A nanobody against a DUF1257 domain-containing protein

The surface covered by the nanobody was a largely nonpolar helical face and its adjoining loops, on a DUF1257 domain-containing protein from Candidatus Methanodesulfokores washburnensis. Every structure and binding outcome described here was computed, and none was measured.

Target sequence: MMSHFSTIKIKIKNPNIDLLKNTVNRIAQETGGQIVEEIRDANYNTLIQGRDFVIGFTNDTFYRGVGIRIDENGEVRLVGDFWRVSQEGIEKFKQLLVQRYASEAMKYSLMKLGYKVQEQKVQNKIVIHAMEVM

Starting nanobody: QVQLQESGGGLVQAGGSLRLSCAASGSNLDESIVTWYRQAPGKQREWVATMLLGGIELYASSVEGRFTLSRDNAKNTVYLQMNSLKPEDTAVYYCNLLWKRREYWGQGTQVTVSS

In silico complex, binder last:
Amino acid sequence: MMSHFSTIKIKIKNPNIDLLKNTVNRIAQETGGQIVEEIRDANYNTLIQGRDFVIGFTNDTFYRGVGIRIDENGEVRLVGDFWRVSQEGIEKFKQLLVQRYASEAMKYSLMKLGYKVQEQKVQNKIVIHAMEVM
Amino acid sequence: QVQLQESGGGLVQAGGSLRLSCAASGSNLDESIVTWYRQAPGKQREWVATMLLGGIELYASSVEGRFTLSRDNAKNTVYLQMNSLKPEDTAVYYCNLLWKRREYWGQGTQVTVSS
Repeated sequence: MMSHFSTIKIKIKNPNIDLLKNTVNRIAQETGGQIVEEIRDANYNTLIQGRDFVIGFTNDTFYRGVGIRIDENGEVRLVGDFWRVSQEGIEKFKQLLVQRYASEAMKYSLMKLGYKVQEQKVQNKIVIHAMEVM
Repeated sequence: QVQLQESGGGLVQAGGSLRLSCAASGSNLDESIVTWYRQAPGKQREWVATMLLGGIELYASSVEGRFTLSRDNAKNTVYLQMNSLKPEDTAVYYCNLLWKRREYWGQGTQVTVSS
């Protein structure tokens, strides 16, 4: 039985898993999506949360679902059946994931150092303001 | 007293590798955010990579997959391993340390990549 699953590399390596999962969960919610524990292709093949991906969701763009996998070498990949998912939709999600993860990781570290952190979205960038906590 | 010393720069052919060091005496890397910047002549300073708390690593898209951060706590030193170097990577590389709410800068180390 032939699998219709694809993988797509994301420019994130050796991520903090909890921060990455929280980032993906936020994106799913913002796009009207639902977290899923299984992702299927057209041929009865199934990807399972915890075995094949660390977090996954469906939304209008990823109607058959998209899972986030971290390979043994620390590479982050999208996995799923992306038939009829537009290249634009895929690229938009890739860029959003990288941007949001970097923002969350920076905020996390600054807050751990005792800064009060304020985030501002400017066009396609997130600007982070850090101030000393008095 | 905190002092930063960058080293490891030099002349290398395209496709080659260099490892930069940022030795941070008088500080504690476990409580620090360490950032590499670079600046080519006539250009604005460009963010390269940041080592956050807990070993979290962030990279500029232009260097991701080619550059790798690491550290040696015994030497209180952060490293930037630069592989697959391109002429576009030619710049003075600066180490920046954020520790105890103060920012510290090194003097920079020159990296020159010839074609």

Residues were numbered sequentially along each chain, without an antibody numbering scheme. Initially, binder I33 in CDR1 lay against target S109 and L113. In CDR2, L52, L53, I56 and L58 covered the helix from A102 to L113, with I56 also reaching N16. In CDR3, L98 and R101 met target Y115. Each candidate was made from the best design so far and compared with it.

The first candidate combined G54L and I56V in CDR2, and computed binding went up. Glycine had made no steady contact, whereas leucine settled against target N16, L19 and Y108. Position 56 left N16 and Y108 for target Y101 and A105, while binder R101 lost touch with E132. The pair probably helped by covering more nonpolar surface, and both mutations were kept.

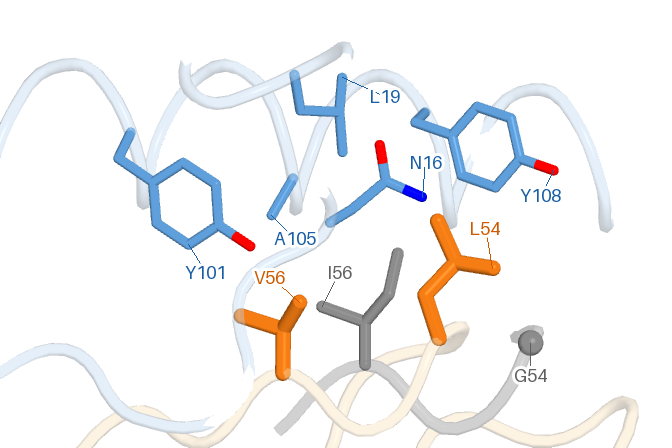
G54L and I56V near target N16, L19, Y101, A105 and Y108, with old side chains gray, new ones orange and target residues blue. Here and below, any dashes link polar atoms that lie close in one sampled model; the text follows the consensus of the predictions, so the two can differ.

Together, I33T, L53M and L98V were predicted to be strongly deleterious. No reliable pose emerged. Binder I33, L53 and L98 had all touched target L113, and the backbone of L53 had formed a hydrogen bond with S109. Shortening two of these side chains and reshaping the third may have loosened that hydrophobic cluster.

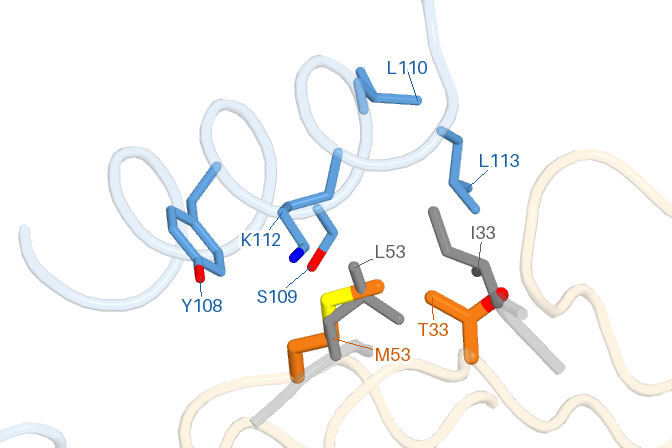
L53M and I33T beside target Y108, S109, L110, K112 and L113.

The combination of S32G, V34T and R101K was predicted to be neutral and was not retained. In CDR1, G32 only grazed target L113, and position 34 still made no steady contact. Lysine preserved the arginine's charge, its contact with G114 and its hydrogen bond to the V133 backbone, but lost L113 and Y115. Binder L53 also slipped off L113, apparently at little net cost.

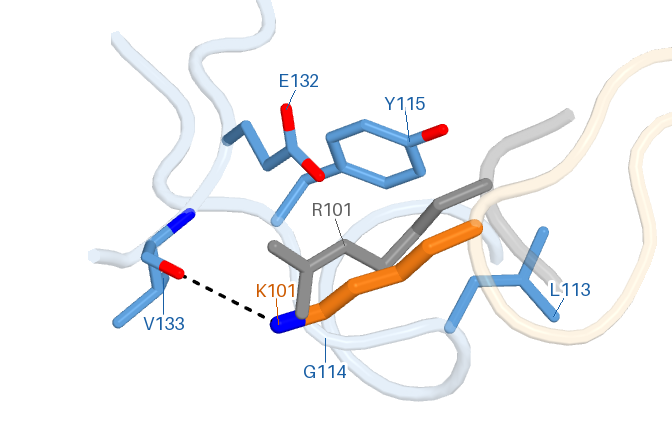
R101K with target L113, G114, Y115, E132 and V133.

With E31A, L52Y and R102K, computed binding fell sharply. The complex could not be modelled with confidence. Binder E31 and R102 had only brushed the target, whereas L52 had sat on A105, M106 and S109. A bulky tyrosine crowding the helix was the likeliest cause, although it was not tested alone.

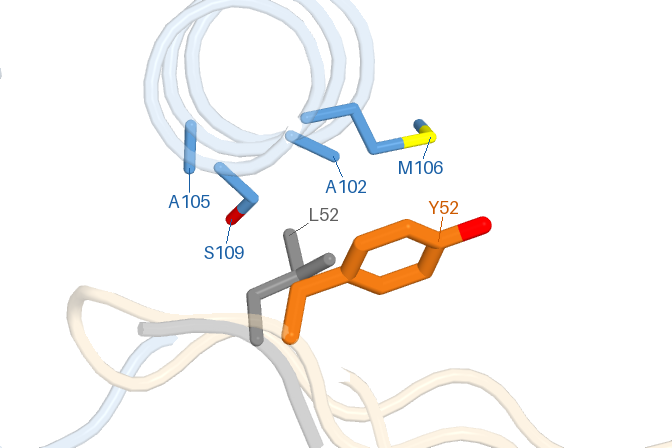
L52Y beside target A102, A105, M106 and S109.

The next candidate carried I33K, L52Y and L98V and was predicted to be highly deleterious. It yielded no dependable pose. Besides enlarging position 52 and shortening position 98, it placed a charge where isoleucine had met target S109, L110 and L113. Any of these could have disturbed the nonpolar packing.

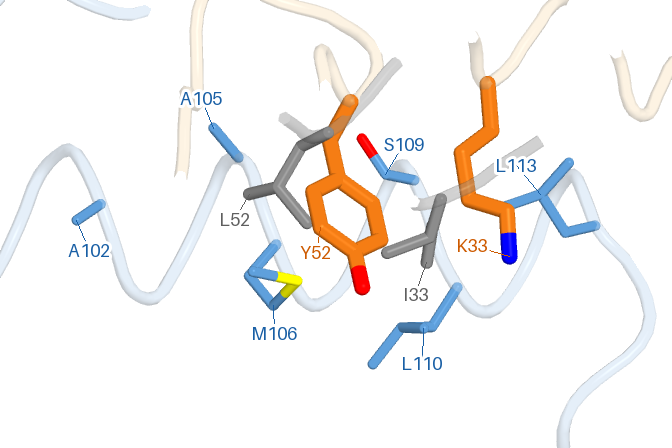
L52Y and I33K among target A102, A105, M106, S109, L110 and L113.

Pairing I33L with L54F sent computed binding far down. The binder's placement became uncertain. Both substitutions remained hydrophobic, but one moved a branch point beside target L113 and the other introduced a ring where leucine had met N16, L19 and Y108. This suggested that shape mattered as well as hydrophobicity.

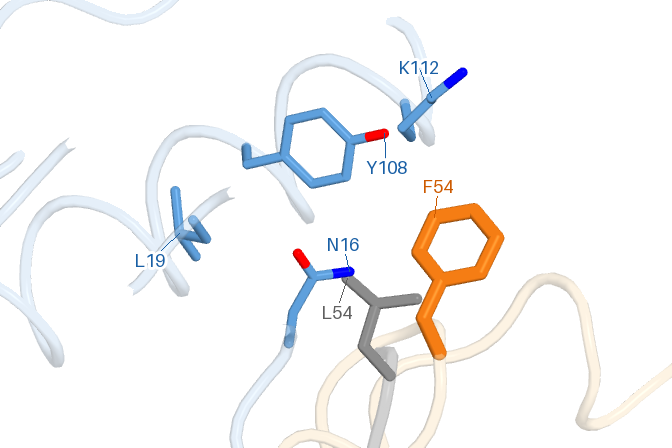
L54F near target N16, L19, Y108 and K112.

L54S with L98F was predicted to be severely deleterious. No convincing complex formed in the model. Serine offered little to replace the leucine against target L19 and Y108, while phenylalanine may have been too large for the space beside L113 and Y115.

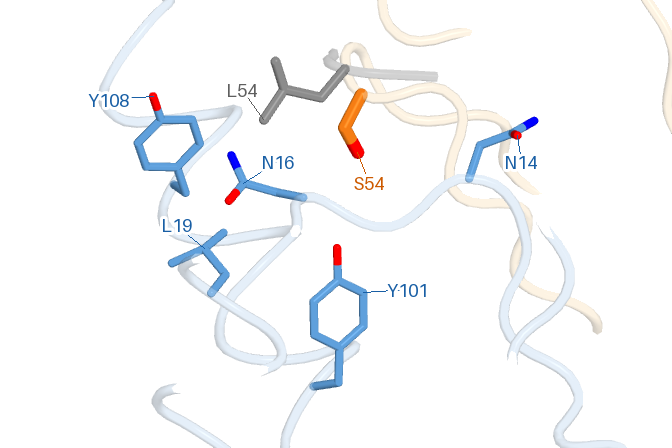
L54S with target N16, L19, Y101 and Y108.

Computed binding dropped steeply for V56E, L98T and R102K. The contacts persisted: binder E56 lay on target Y101 and A105, T98 on L113 and Y115, and K102 at the edge of Y115. The loss therefore probably reflected chemistry, since a carboxylate and a hydroxyl, both costly to remove from water, now faced largely nonpolar surfaces.

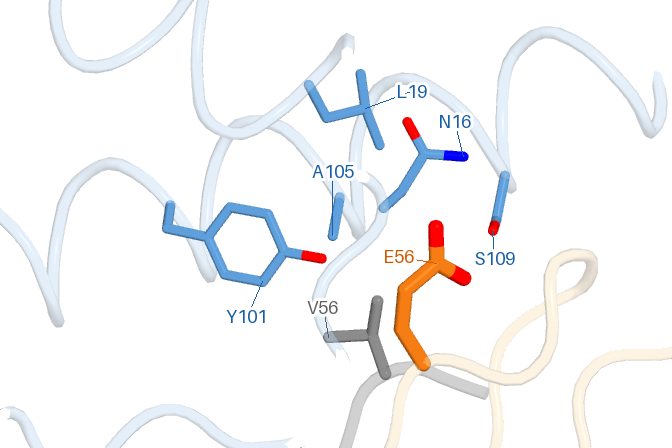
V56E near target L19, Y101, A105 and S109.

On its own, L54F was predicted to be strongly deleterious. The ring kept target Y108 but exchanged N16 and L19 for K112, and a new hydrogen bond from binder R101 to the G114 backbone did not compensate. Leucine seemed to fit this site better, and the mutation could by itself have accounted for the earlier result with I33L.

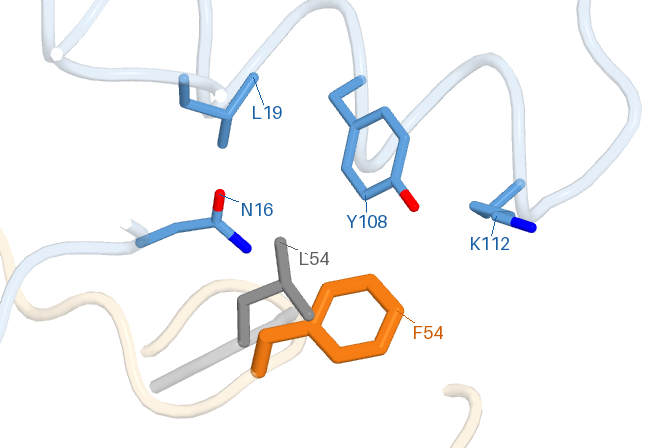
L54F with target N16, L19, Y108 and K112.

Introducing L53I, L54R and L98Y lowered computed binding greatly. There was no trustworthy pose to inspect. Three contacting leucines had gone at once: one gained a branch near the backbone that bonded to target S109, one became charged beside L19, and one became aromatic beside Y115. Their effects could not be separated.

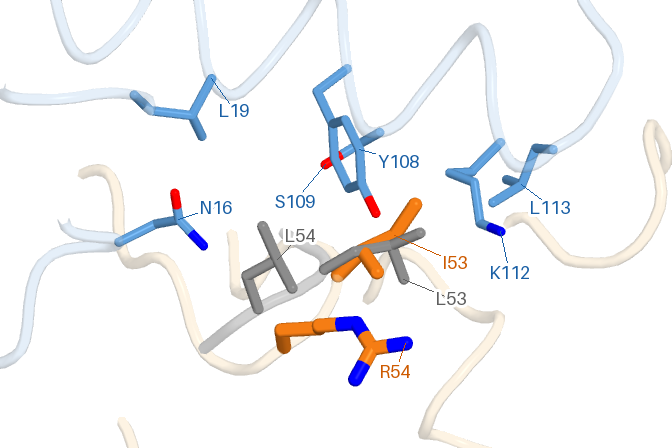
L54R and L53I, laid onto the earlier design's pose, near target N16, L19, Y108, S109, K112 and L113.

The single CDR3 mutation R101E caused a large fall in computed binding. It left no reliable pose. Arginine had lain along target L113, G114 and Y115 and hydrogen-bonded to the V133 backbone. Glutamate could not donate such a bond, and its negative charge may have been repelled by nearby E132.

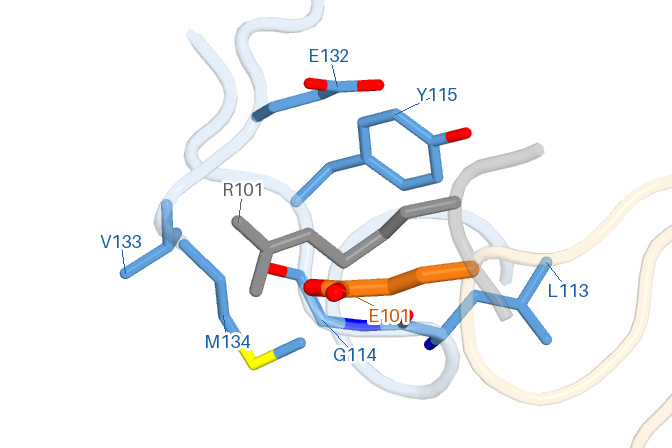
R101E near target L113, G114, Y115, E132 and V133.

E57P in CDR2 was predicted to be beneficial and was carried forward. Neither residue made steady contact with the target, although binder L53 gained a contact with Y108. Proline restricts the backbone, so it may have held the loop in a favorable shape, but the contacts alone did not establish this.

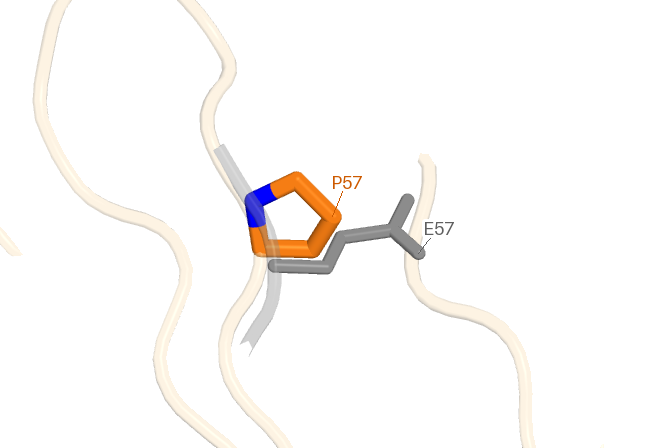
E57P, with no target residue close enough to be drawn.

For L54F with V56R, computed binding went down substantially. No pose could be assigned with confidence. Phenylalanine had already been unfavorable alone, so the cost of replacing the compact valine on target Y101 and A105 with a long, charged arginine remained unknown.

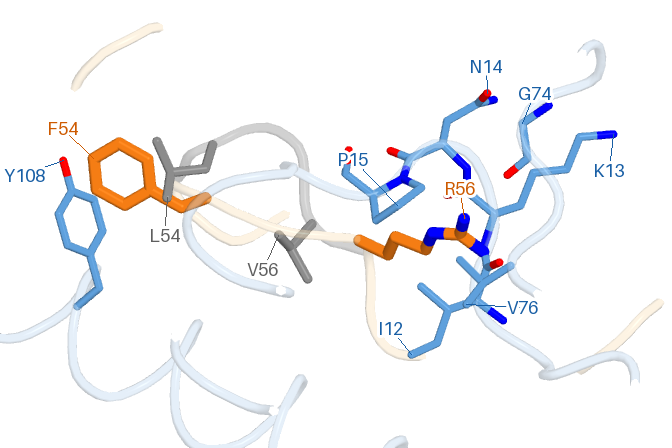
L54F and V56R, laid onto the earlier design's pose, with target I12, K13, N14, P15 and Y108.

L54G and L98E together were predicted to be very deleterious. The model found no credible arrangement. Restoring glycine removed the side chain that had covered target N16, L19 and Y108, while glutamate brought a charge to L113 and Y115. Both plausibly weakened hydrophobic packing, at opposite ends of the site.

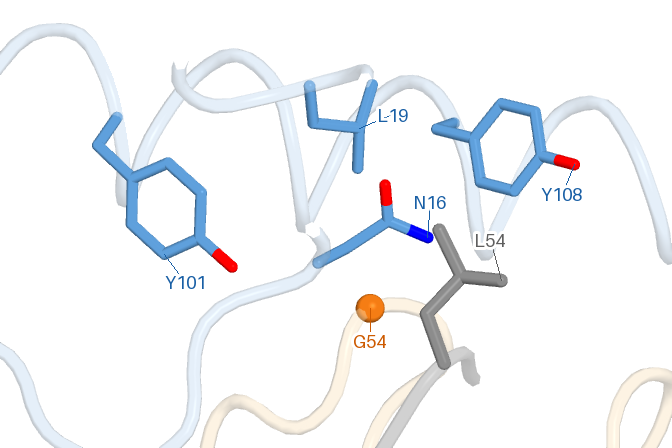
L54G beside target N16, L19, Y101 and Y108.

A candidate bearing L58V, L98F and R101Y showed a steep decline in computed binding. The shorter V58 scarcely reached target A102, and binder L52 lost S109. Both new CDR3 aromatics touched L113, but neither retained Y115, and the tyrosine bonded to the backbone of K112 in place of V133. CDR3 appeared to have lost its hold on the target loops.

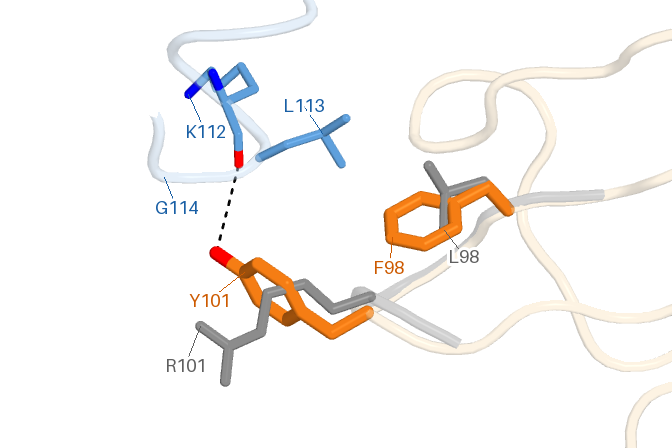
R101Y and L98F near target K112, L113 and G114, with the old binder laid onto the new pose.

L54F, L98F and R101N were jointly predicted to be strongly deleterious. The pose shifted. Binder F54 added target A105 and a backbone hydrogen bond to target Y101, while V56 gained A102 and L58 gained M106. However, L52 lost A105, F98 lost Y115, and N101 merely skimmed K112. The gains in CDR2 seemingly could not offset the losses, which fell mainly in CDR3.

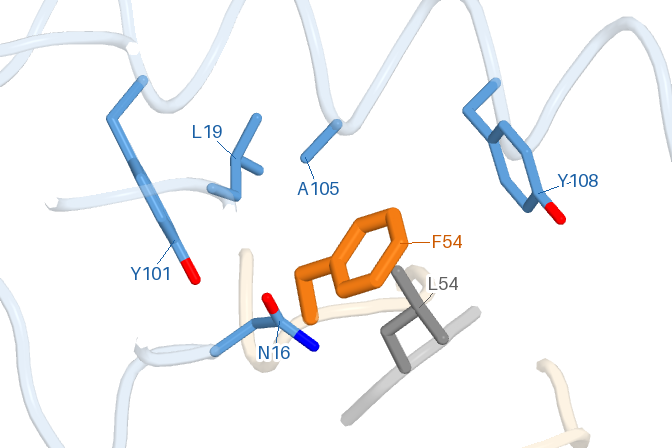
L54F with target N16, L19, Y101, A105 and Y108.

With D30E, E31P and R101Q, computed binding went up. In CDR1, position 30 still made no steady contact, but P31 rested on target L113, which glutamate had only brushed. Glutamine gave up L113 and the V133 bond, instead hydrogen-bonding to the G114 backbone and lying against Y115 and E132. A positive charge thus appeared dispensable here. All three mutations were kept, and none could be credited individually.

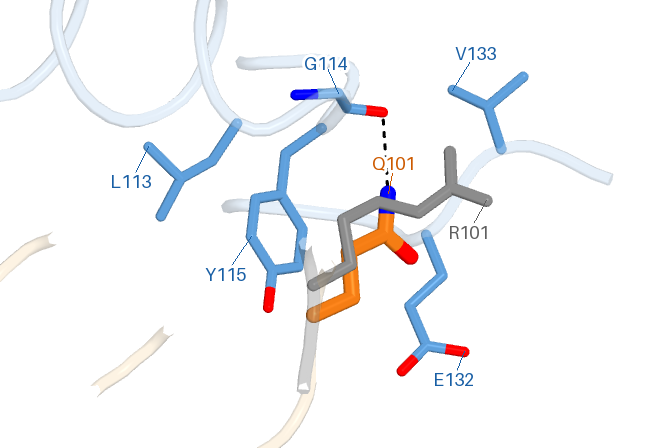
R101Q with target L113, G114, Y115, E132 and V133.

I33T alone was predicted to be highly deleterious. Isoleucine had packed against target S109 and L113, whereas threonine only grazed Y108 in a different pose. That a smaller, more polar residue changed the whole arrangement suggested that I33 anchored the binder.

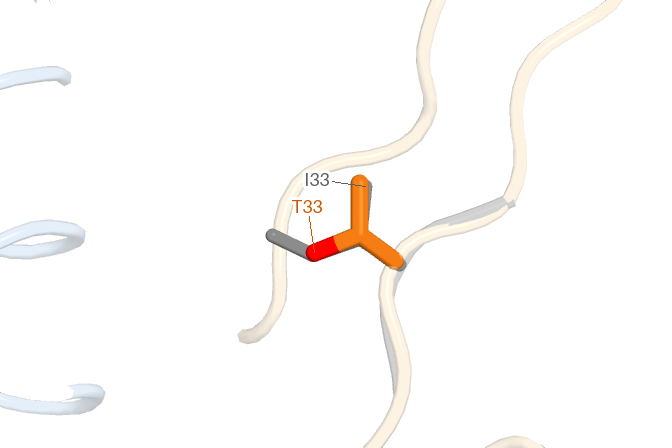
I33T, with the old binder laid onto the new pose and no target residue close enough to be drawn.

The best design overall carried D30E, E31P, G54L, I56V, E57P and R101Q. Its interface was modelled with confidence, and its predicted binding was far better than that of the starting nanobody.

Final nanobody: QVQLQESGGGLVQAGGSLRLSCAASGSNLEPSIVTWYRQAPGKQREWVATMLLLGVPLYASSVEGRFTLSRDNAKNTVYLQMNSLKPEDTAVYYCNLLWKQREYWGQGTQVTVSS

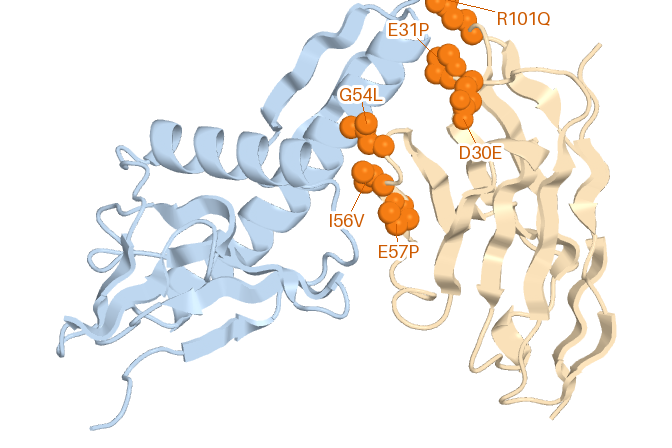
The final complex, with the target pale blue, the binder pale orange and side chains that differ from the start as orange spheres.

For this target, the predictions favored closely fitting aliphatic side chains along the helix. The clearest cases were isoleucine at binder position 33, against target S109 and L113, and leucine at 54, against N16, L19 and Y108. Binder L52, L53, V56 and L58 covered the helical face, with the L53 backbone bonded to S109, and L98 bridged target L113 and Y115, although these positions were changed only in combinations. At binder position 101, the predictions favored a long hydrogen-bond donor, such as glutamine, arginine or lysine, able to reach the target backbone at G114 or V133. Proline was favored at 57 and, less certainly, at 31. The changes to avoid were threonine at 33, phenylalanine at 54 and glutamate at 101, and, on the evidence of combined mutations, aromatic rings at 52 or 98 and polar or charged groups on the nonpolar patches.